# An antibody Fv against a mucin binding domain

The surface this antibody covers is a mostly helical patch on the mucin binding domain-containing protein of Lactobacillus helveticus. It mixes hydrophobic and charged side chains, and takes in a short piece of strand and a loop tyrosine.

Target sequence: MAETSENPETETQEAVINFIDLDQNGKQLTSSGVLRGMPGESINDLYSSEIPLKVIKKAGYKVVFNNFDIPGVTQRFSNNKVMIQIFTIGLSKKDSTEGNN

Starting Fv: VH: EVQLVESGGGLVQPGGSLRLSCAASGFTLSNYLIHWVRQAPGKGLEWVGWIYQAAGFTDYADSVKGRFTISADTSKNTAYLQMNSLRAEDTAVYYCARDALGIMYWGQGTLVTVSS VL: DIQMTQSPSSLSASVGDRVTITCRASQDIDDELAWYQQKPGKAPKLLIYSASNLQSGVPSRFSGSGSGTDFTLTISSLQPEDFATYYCQQDYSKRLTFGQGTKVEIK

Structure prediction before any mutation:
Amino acid sequence: MAETSENPETETQEAVINFIDLDQNGKQLTSSGVLRGMPGESINDLYSSEIPLKVIKKAGYKVVFNNFDIPGVTQRFSNNKVMIQIFTIGLSKKDSTEGNN
Amino acid sequence: EVQLVESGGGLVQPGGSLRLSCAASGFTLSNYLIHWVRQAPGKGLEWVGWIYQAAGFTDYADSVKGRFTISADTSKNTAYLQMNSLRAEDTAVYYCARDALGIMYWGQGTLVTVSS
Amino acid sequence: DIQMTQSPSSLSASVGDRVTITCRASQDIDDELAWYQQKPGKAPKLLIYSASNLQSGVPSRFSGSGSGTDFTLTISSLQPEDFATYYCQQDYSKRLTFGQGTKVEIK
Repeated sequence: MAETSENPETETQEAVINFIDLDQNGKQLTSSGVLRGMPGESINDLYSSEIPLKVIKKAGYKVVFNNFDIPGVTQRFSNNKVMIQIFTIGLSKKDSTEGNN
Repeated sequence: EVQLVESGGGLVQPGGSLRLSCAASGFTLSNYLIHWVRQAPGKGLEWVGWIYQAAGFTDYADSVKGRFTISADTSKNTAYLQMNSLRAEDTAVYYCARDALGIMYWGQGTLVTVSS
Repeated sequence: DIQMTQSPSSLSASVGDRVTITCRASQDIDDELAWYQQKPGKAPKLLIYSASNLQSGVPSRFSGSGSGTDFTLTISSLQPEDFATYYCQQDYSKRLTFGQGTKVEIK
């Protein structure tokens, strides 16, 4: 039996960018869907969070944390792993509380 | 090639209903903000509303809120504008447009005429 | 809603003229402003996005400037194909708004 998956560096790797609503216990607002690439390829070149973030912000959300768009960091598909990589962007719709100053 | 094609326009009586379609090709519609914009004959551009299907968000201009509904069908890569309780002032060419960070790609438009 | 006020409503110009159109927002919109050209019977065509960025395929005689509340579209040397109506549009708020338009006519 031939096992083409014995070298994980040659297998397609999977990643997801997940946009969650922190006000609703991390309920998913949207996601990138499953992104696929070879180990070492740039996920940032394959997927941009800019459009979803602009729309989500127009809907009244603010970014609380962003584990995908880290300054000076290129997110890459992992070497030697078959598990899906998850990058999370946390959002909150607390705009009215910040306007009370 | 990015393409948007509006259809479903026509003549309708006041109080009537009409559904416009915006068929997209060359991109996945649900991943972009899709606007409806209208232009009455000889007049300027008026924003009607938008949908972001990937997150289930919509918004509407006050002039159409409660009468118009924007939806999308991802299996058909198509957005819709359902127009109810139509009035003479709704007479316009209706455009759909894909918004990618302020870079808009427009369809050709479809004419809606509301007249008795 | 953010009101967008264009000036002038119309102008007459000759080929080769420098044309300036202004747009004022009712509040600070940073640089989130676009300029469109529209000819009769056609959909609007994007010229400038983010106040000053020239859209691909648009001739370099078009330029945009400004930030905050005051914005300008300039056509450095008017060509015959530039006779059209021009609109500004803000993309700052969740609801888009357009200026009332500026018609550029042949003198």

Antibody residues carry H: for the heavy chain or L: for the light chain, and residues without a prefix belong to the target. Numbering is sequential along each chain, not by an antibody scheme. All structures and binding effects here are computed, not measured.

In the starting model, H:Tyr32, H:Leu33 and H:Tyr52 cover Ile51, Pro52 and Val55 on the helix. H:Phe57 lies against Ile56, Ala59 and Tyr61, H:Leu101 meets Glu50, Ile51 and Lys54, and H:Ala54 makes a backbone hydrogen bond with Thr30 on the strand. The light chain faces Lys54 and Lys58. Each mutant is built on, and compared with, the best design so far, called the reference.

## The CDR-L3 and CDR-H2 loops

How should the L:S93R mutant rank against the reference? Far below it, in the prediction. L:Ser93 in CDR-L3 makes a backbone hydrogen bond with Lys58, whereas the mutant cannot be placed reliably on the target. A long, positive side chain may be unwelcome so near a lysine.

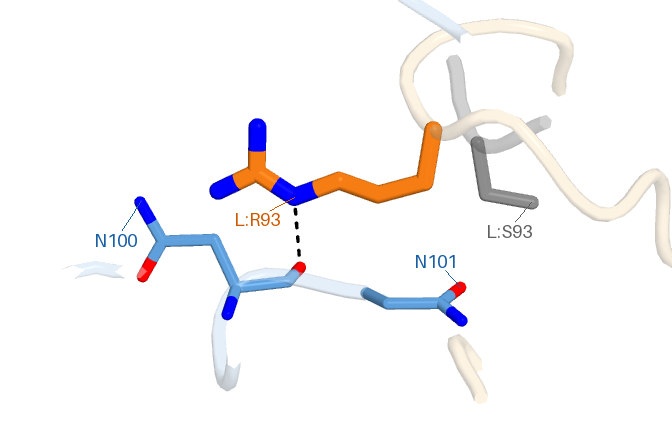
L:S93R with target Asn100 and Asn101, showing the old side chain in gray, the new one in orange and target residues in blue. Throughout, dashed lines are the polar contacts of just the one model drawn; the text counts only contacts that most of the models share.

Is there reason to worry about L:Y92L? Yes, binding is predicted to worsen greatly. L:Tyr92 only grazes Lys58, and the mutant has no dependable bound model, so contacts do not explain the loss. Perhaps the aromatic ring supports the shape of CDR-L3.

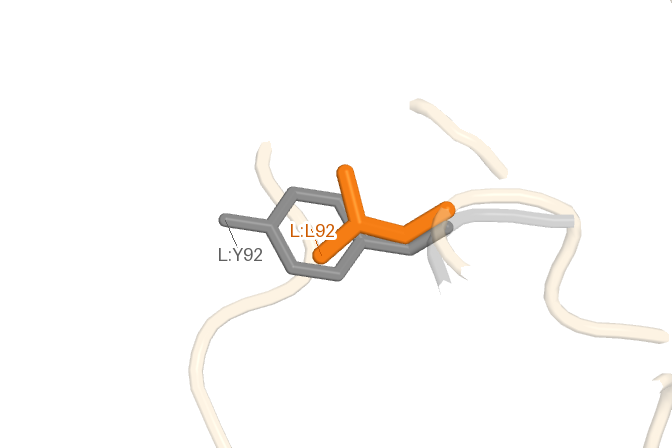
L:Y92L laid onto the reference pose, with no target residue close enough to draw.

Weaker or stronger: the binder with H:Y52W? Much weaker, as computed. H:Tyr52 in CDR-H2 rests against Pro52 and Val55, and with tryptophan the binding arrangement becomes uncertain. The larger double ring may not fit the space beside the helix.

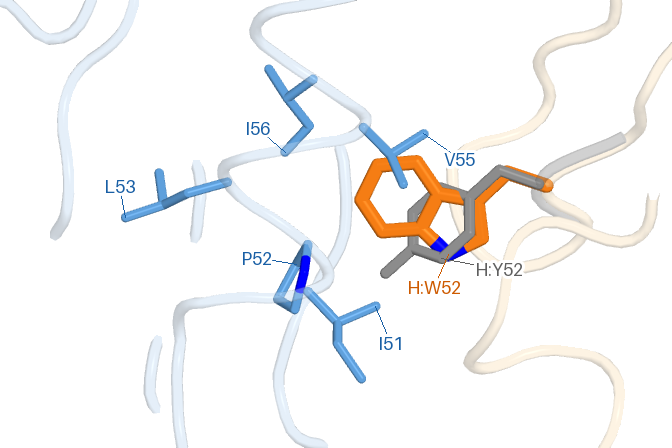
H:Y52W laid onto the reference pose, with target Ile51, Pro52, Leu53, Val55 and Ile56.

Where does H:F57Y rank in predicted binding? Far below the reference. H:Phe57 sits among Ile56, Ala59 and Tyr61, and no trustworthy placement emerges for the mutant. Tyrosine adds only a hydroxyl, which suggests that this largely hydrophobic site lacks the room or a hydrogen-bond partner for it.

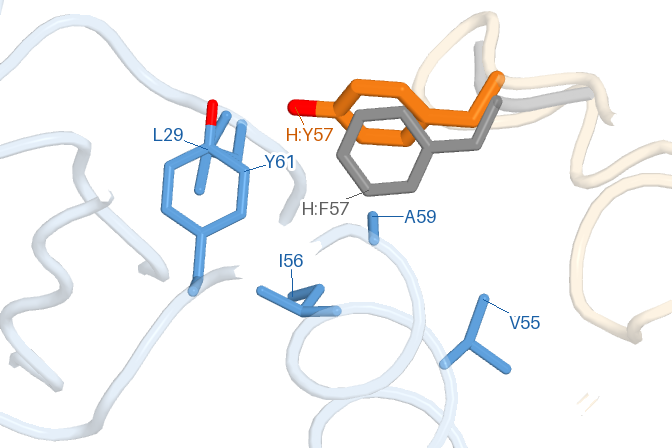
H:F57Y laid onto the reference pose, with target Leu29, Val55, Ile56, Ala59 and Tyr61.

Should we be concerned about H:T58I? No, it is expected to enhance binding. Neither threonine nor isoleucine keeps a steady hold on the target from this CDR-H2 position, so the contacts offer no explanation. An indirect effect on the loop bearing H:Phe57 is possible. The mutant becomes the reference.

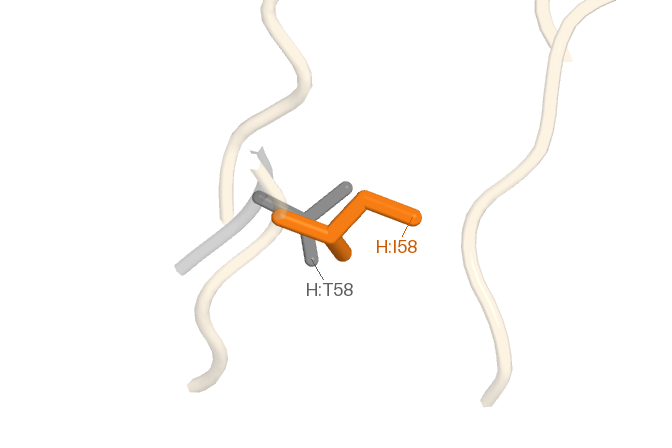
H:T58I, with no target residue near enough to be shown.

## Around Lys54 and Lys58

Does H:L33E make the binder weaker or stronger? Stronger, by prediction. H:Leu33 in CDR-H1 touches Val55. Glutamate keeps that contact, lies along Lys58 and forms a salt bridge with it. It plausibly suits this boundary because its methylene groups can meet the valine while its carboxylate pairs with the lysine.

The surroundings also shift. H:Asp99 gains a salt bridge to Lys58, and H:Trp50 and H:Phe57 gain contact with Val55, while L:Asp91 and L:Ser93 lose their backbone hydrogen bonds with Lys58. The edit is carried forward alongside H:T58I.

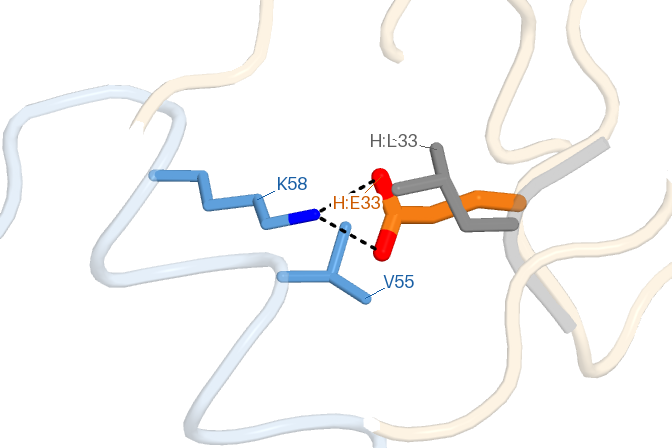
H:L33E with target Val55 and Lys58.

How does L:E32D compare with the reference? About level in modelled binding. Glutamate and the shorter aspartate both form a salt bridge from CDR-L1 to Lys54, so charge seems to matter more here than reach. H:Phe57 loses its contact with Val55 at no evident cost. The edit is not kept.

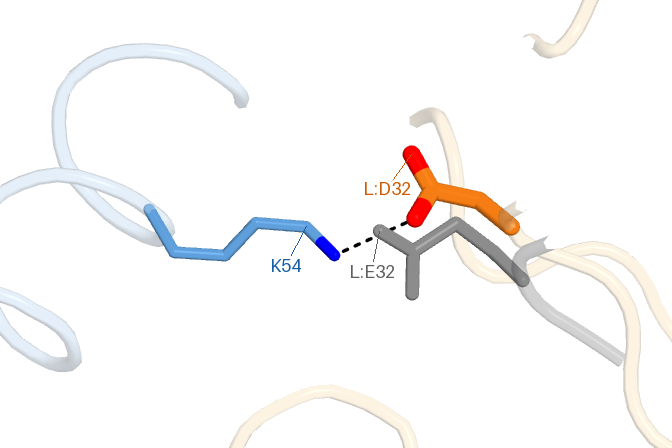
L:E32D with target Lys54.

Need we worry about H:N31D + L:Y92F + L:K94A? No, binding is predicted to improve. In the reference, L:Lys94 only brushes Lys58, whereas alanine settles against it and the two backbones form a hydrogen bond. Position H:31 stays at the fringe of Ile51, and L:92 at the fringe of Lys58. Elsewhere, H:Trp50 gains contact with Ala59 and H:Phe57 leaves Val55.

Removing a positive charge beside Lys58 may let CDR-L3 approach, and phenylalanine preserves the ring that leucine lacks at L:92. No edit is tested alone, however, so none can take the credit. All three enter the reference.

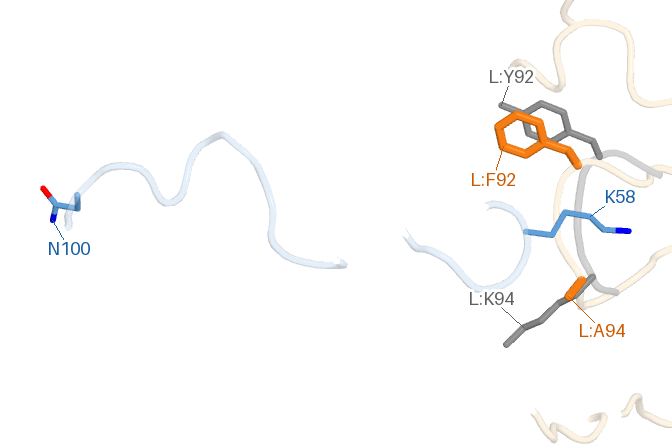
L:K94A and L:Y92F with target Lys58 and Asn100.

## CDR-H3 and the helical face

Weaker or stronger with H:L101H? Weaker, in the model. H:Leu101 in CDR-H3 spans Glu50, Ile51 and Lys54. Histidine retains only Ile51, and H:Tyr32 loses its own contact with that residue. A flat, polar ring probably matches the nonpolar parts of these side chains less well than leucine does.

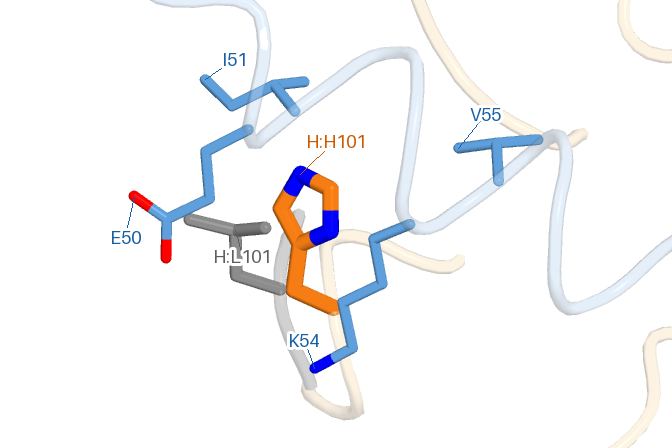
H:L101H with target Glu50, Ile51, Lys54 and Val55.

Where should H:E33R be placed relative to the reference? Far below it in computed binding. Arginine still reaches Val55 but gives up the packing and salt bridge with Lys58. H:Asp99 loses its salt bridge to that lysine, L:Ala94 loses its backbone hydrogen bond, and H:Trp50 parts from Ala59. Lys58 instead gains a salt bridge with L:Glu32 and a backbone hydrogen bond with L:Asp91, as though repelled toward the light chain by the new positive charge.

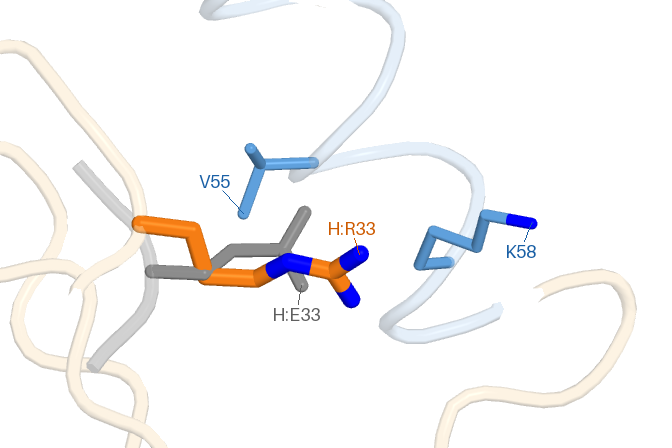
H:E33R with target Val55 and Lys58.

Is H:L101Q a cause for concern? Yes, binding is expected to worsen. Like histidine, glutamine keeps Ile51 but lets go of Glu50 and Lys54, and H:Tyr32 again slips off Ile51. The same loss with differently shaped polar residues points to a preference for a hydrophobic side chain, and leucine stays.

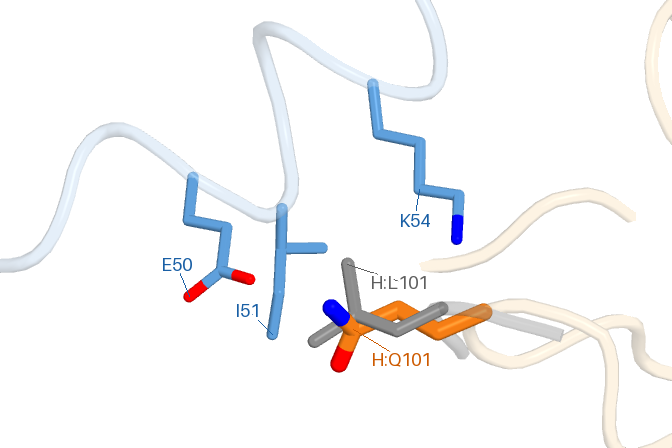
H:L101Q with target Glu50, Ile51 and Lys54.

Is the binder weaker or stronger with H:E33N + H:F57Y + L:E32D? It is predicted to be much weaker. In the reference, H:Glu33 engages Val55 and Lys58, H:Phe57 meets Leu29, Ile56, Ala59 and Tyr61, and L:Glu32 pairs with Lys54. The mutant's placement is too uncertain to read new contacts.

Asparagine removes the charge facing Lys58, but its share of the loss is unknown. On earlier references, H:F57Y alone is very damaging and L:E32D is neutral, so the tyrosine could be enough to explain the result.

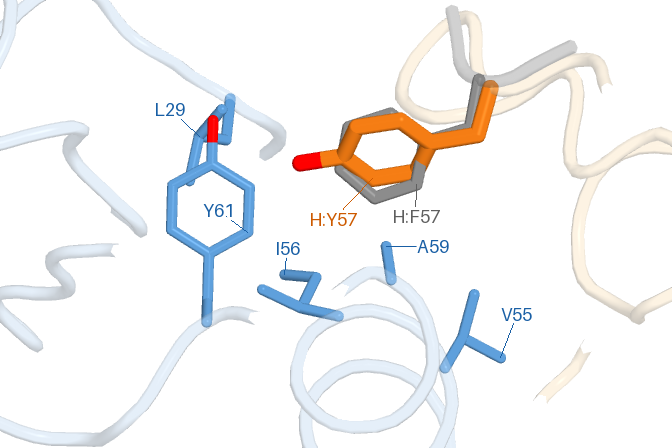
The H:F57Y edit of this mutant, with target Leu29, Val55, Ile56, Ala59 and Tyr61.

## The rim and centre of the interface

How should L:S93D rank? About level with the reference, as modelled. In this reference L:Ser93 makes only glancing contact with Lys58, and aspartate does the same. A negative charge that forms no salt bridge appears to add little, even near a lysine. Serine is retained.

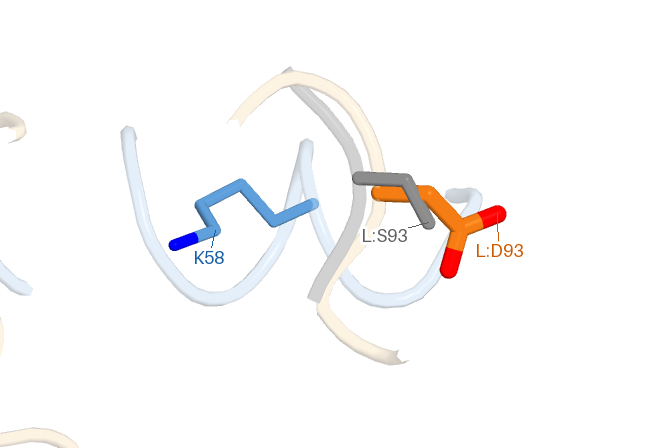
L:S93D with target Lys58.

Should H:Y52L worry us? Yes, predicted binding falls sharply. H:Tyr52 presses against Val55, which leucine scarcely reaches. H:Tyr32 also loses Ile51, and H:Glu33 no longer lies snugly against Val55 or Lys58. Since tryptophan also fares badly, this position seems to need something close to tyrosine's size and shape, perhaps to seat its neighbours too.

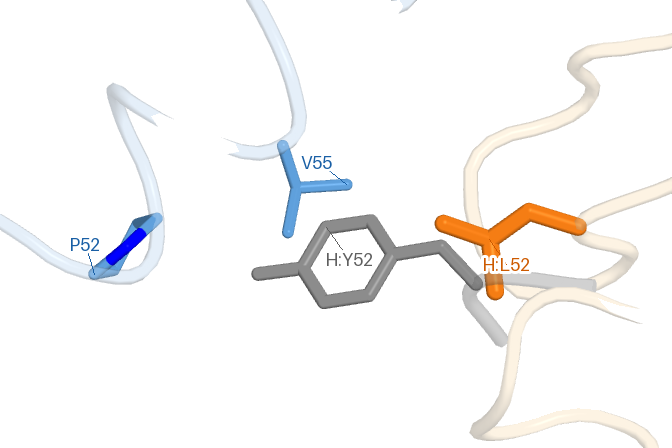
H:Y52L with target Pro52 and Val55.

Weaker or stronger: the binder with H:E33L? Weaker, by computation. Restoring the starting leucine preserves the Val55 contact but removes this position's packing and salt bridge with Lys58. Glutamate thus ranks above leucine and far above arginine, the order expected if charge pairing with Lys58 matters.

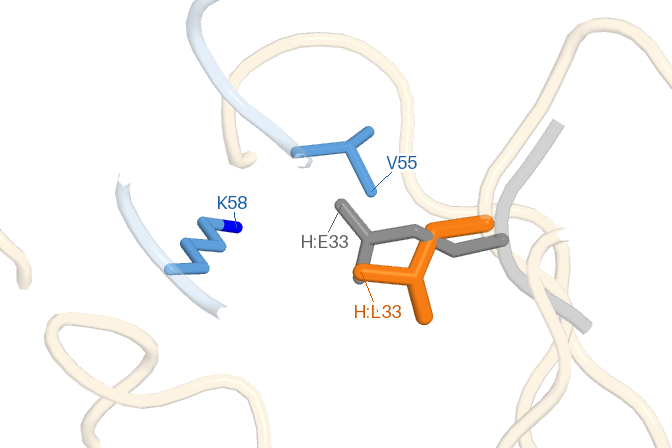
H:E33L with target Val55 and Lys58.

Where does H:E33R + H:A55D + H:L101I stand against the reference? Far below it in predicted binding. The edits replace the glutamate paired with Lys58, an alanine skimming Leu29 and Thr30, and the leucine covering Glu50, Ile51 and Lys54. No reliable complex emerges for the mutant. H:E33R causes a large loss by itself and may account for this one, leaving the other edits unjudged.

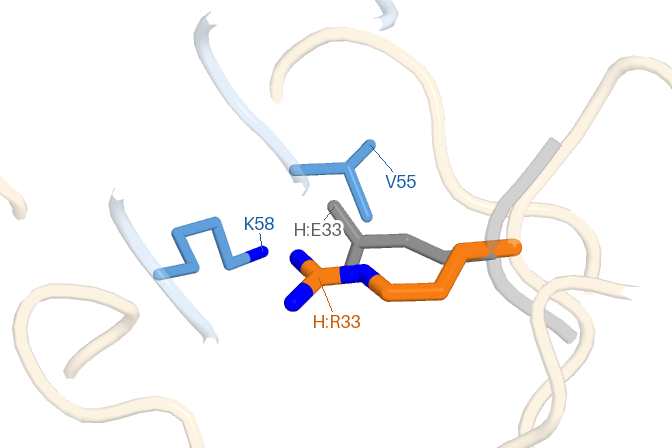
The H:E33R edit of this mutant laid onto the reference pose, with target Val55 and Lys58.

Is there anything to fear from H:Y32F? No, it seems to leave modelled binding alone. Either ring leans on Ile51 from CDR-H1, suggesting that the hydroxyl contributes little here, in contrast to its cost at H:57. The reference keeps its tyrosine.

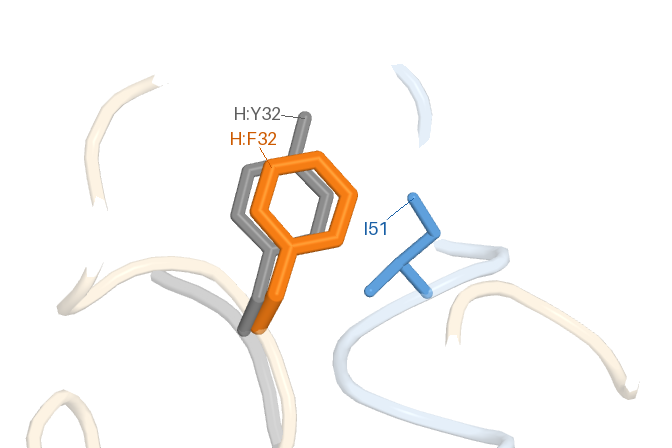
H:Y32F with target Ile51.

## The interface as a whole

The best design carries H:N31D + H:L33E + H:T58I + L:Y92F + L:K94A. It ranks far above the starting Fv in predicted binding, and its interface is modelled with confidence.

Final Fv: VH: EVQLVESGGGLVQPGGSLRLSCAASGFTLSDYEIHWVRQAPGKGLEWVGWIYQAAGFIDYADSVKGRFTISADTSKNTAYLQMNSLRAEDTAVYYCARDALGIMYWGQGTLVTVSS VL: DIQMTQSPSSLSASVGDRVTITCRASQDIDDELAWYQQKPGKAPKLLIYSASNLQSGVPSRFSGSGSGTDFTLTISSLQPEDFATYYCQQDFSARLTFGQGTKVEIK

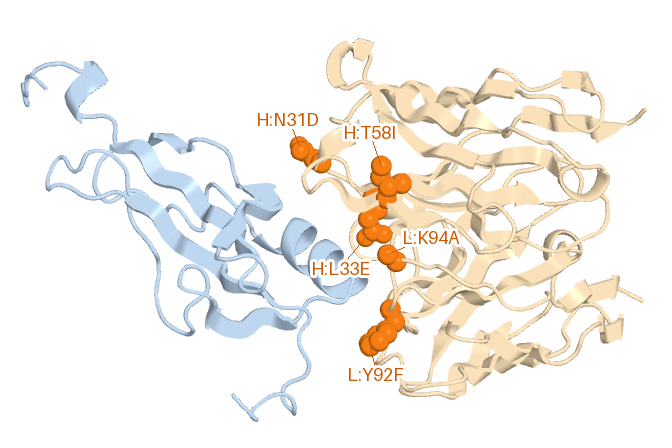
The whole final complex, with the target in pale blue, the binder in pale orange and the side chains that differ from the start as orange spheres.

The predictions favor acidic side chains placed to pair with the target's lysines. H:Glu33 has the clearest support, joining H:Asp99 and L:Asp91 around Lys58. Lys54 pairs with L:Asp91 and with either glutamate or aspartate at L:32.

On the hydrophobic surface, they favor closely fitted side chains: tyrosine at H:52 against Val55, phenylalanine at H:57 among Leu29, Ile56, Ala59 and Tyr61, leucine at H:101 across Glu50, Ile51 and Lys54, and tyrosine or phenylalanine at H:32 on Ile51. H:Trp50 on Val55 and Ala59, and the backbone hydrogen bond between H:Ala54 and Thr30, add contacts that no edit tests directly. Isoleucine at H:58 helps without steady contact, while H:Asp31, L:Phe92 and L:Ala94 are supported only as a group.

The predictions argue against arginine near Lys58 at H:33 or L:93, polar replacements for H:Leu101, an added hydroxyl at H:57, tryptophan or leucine at H:52, and leucine in place of the aromatic ring at L:92.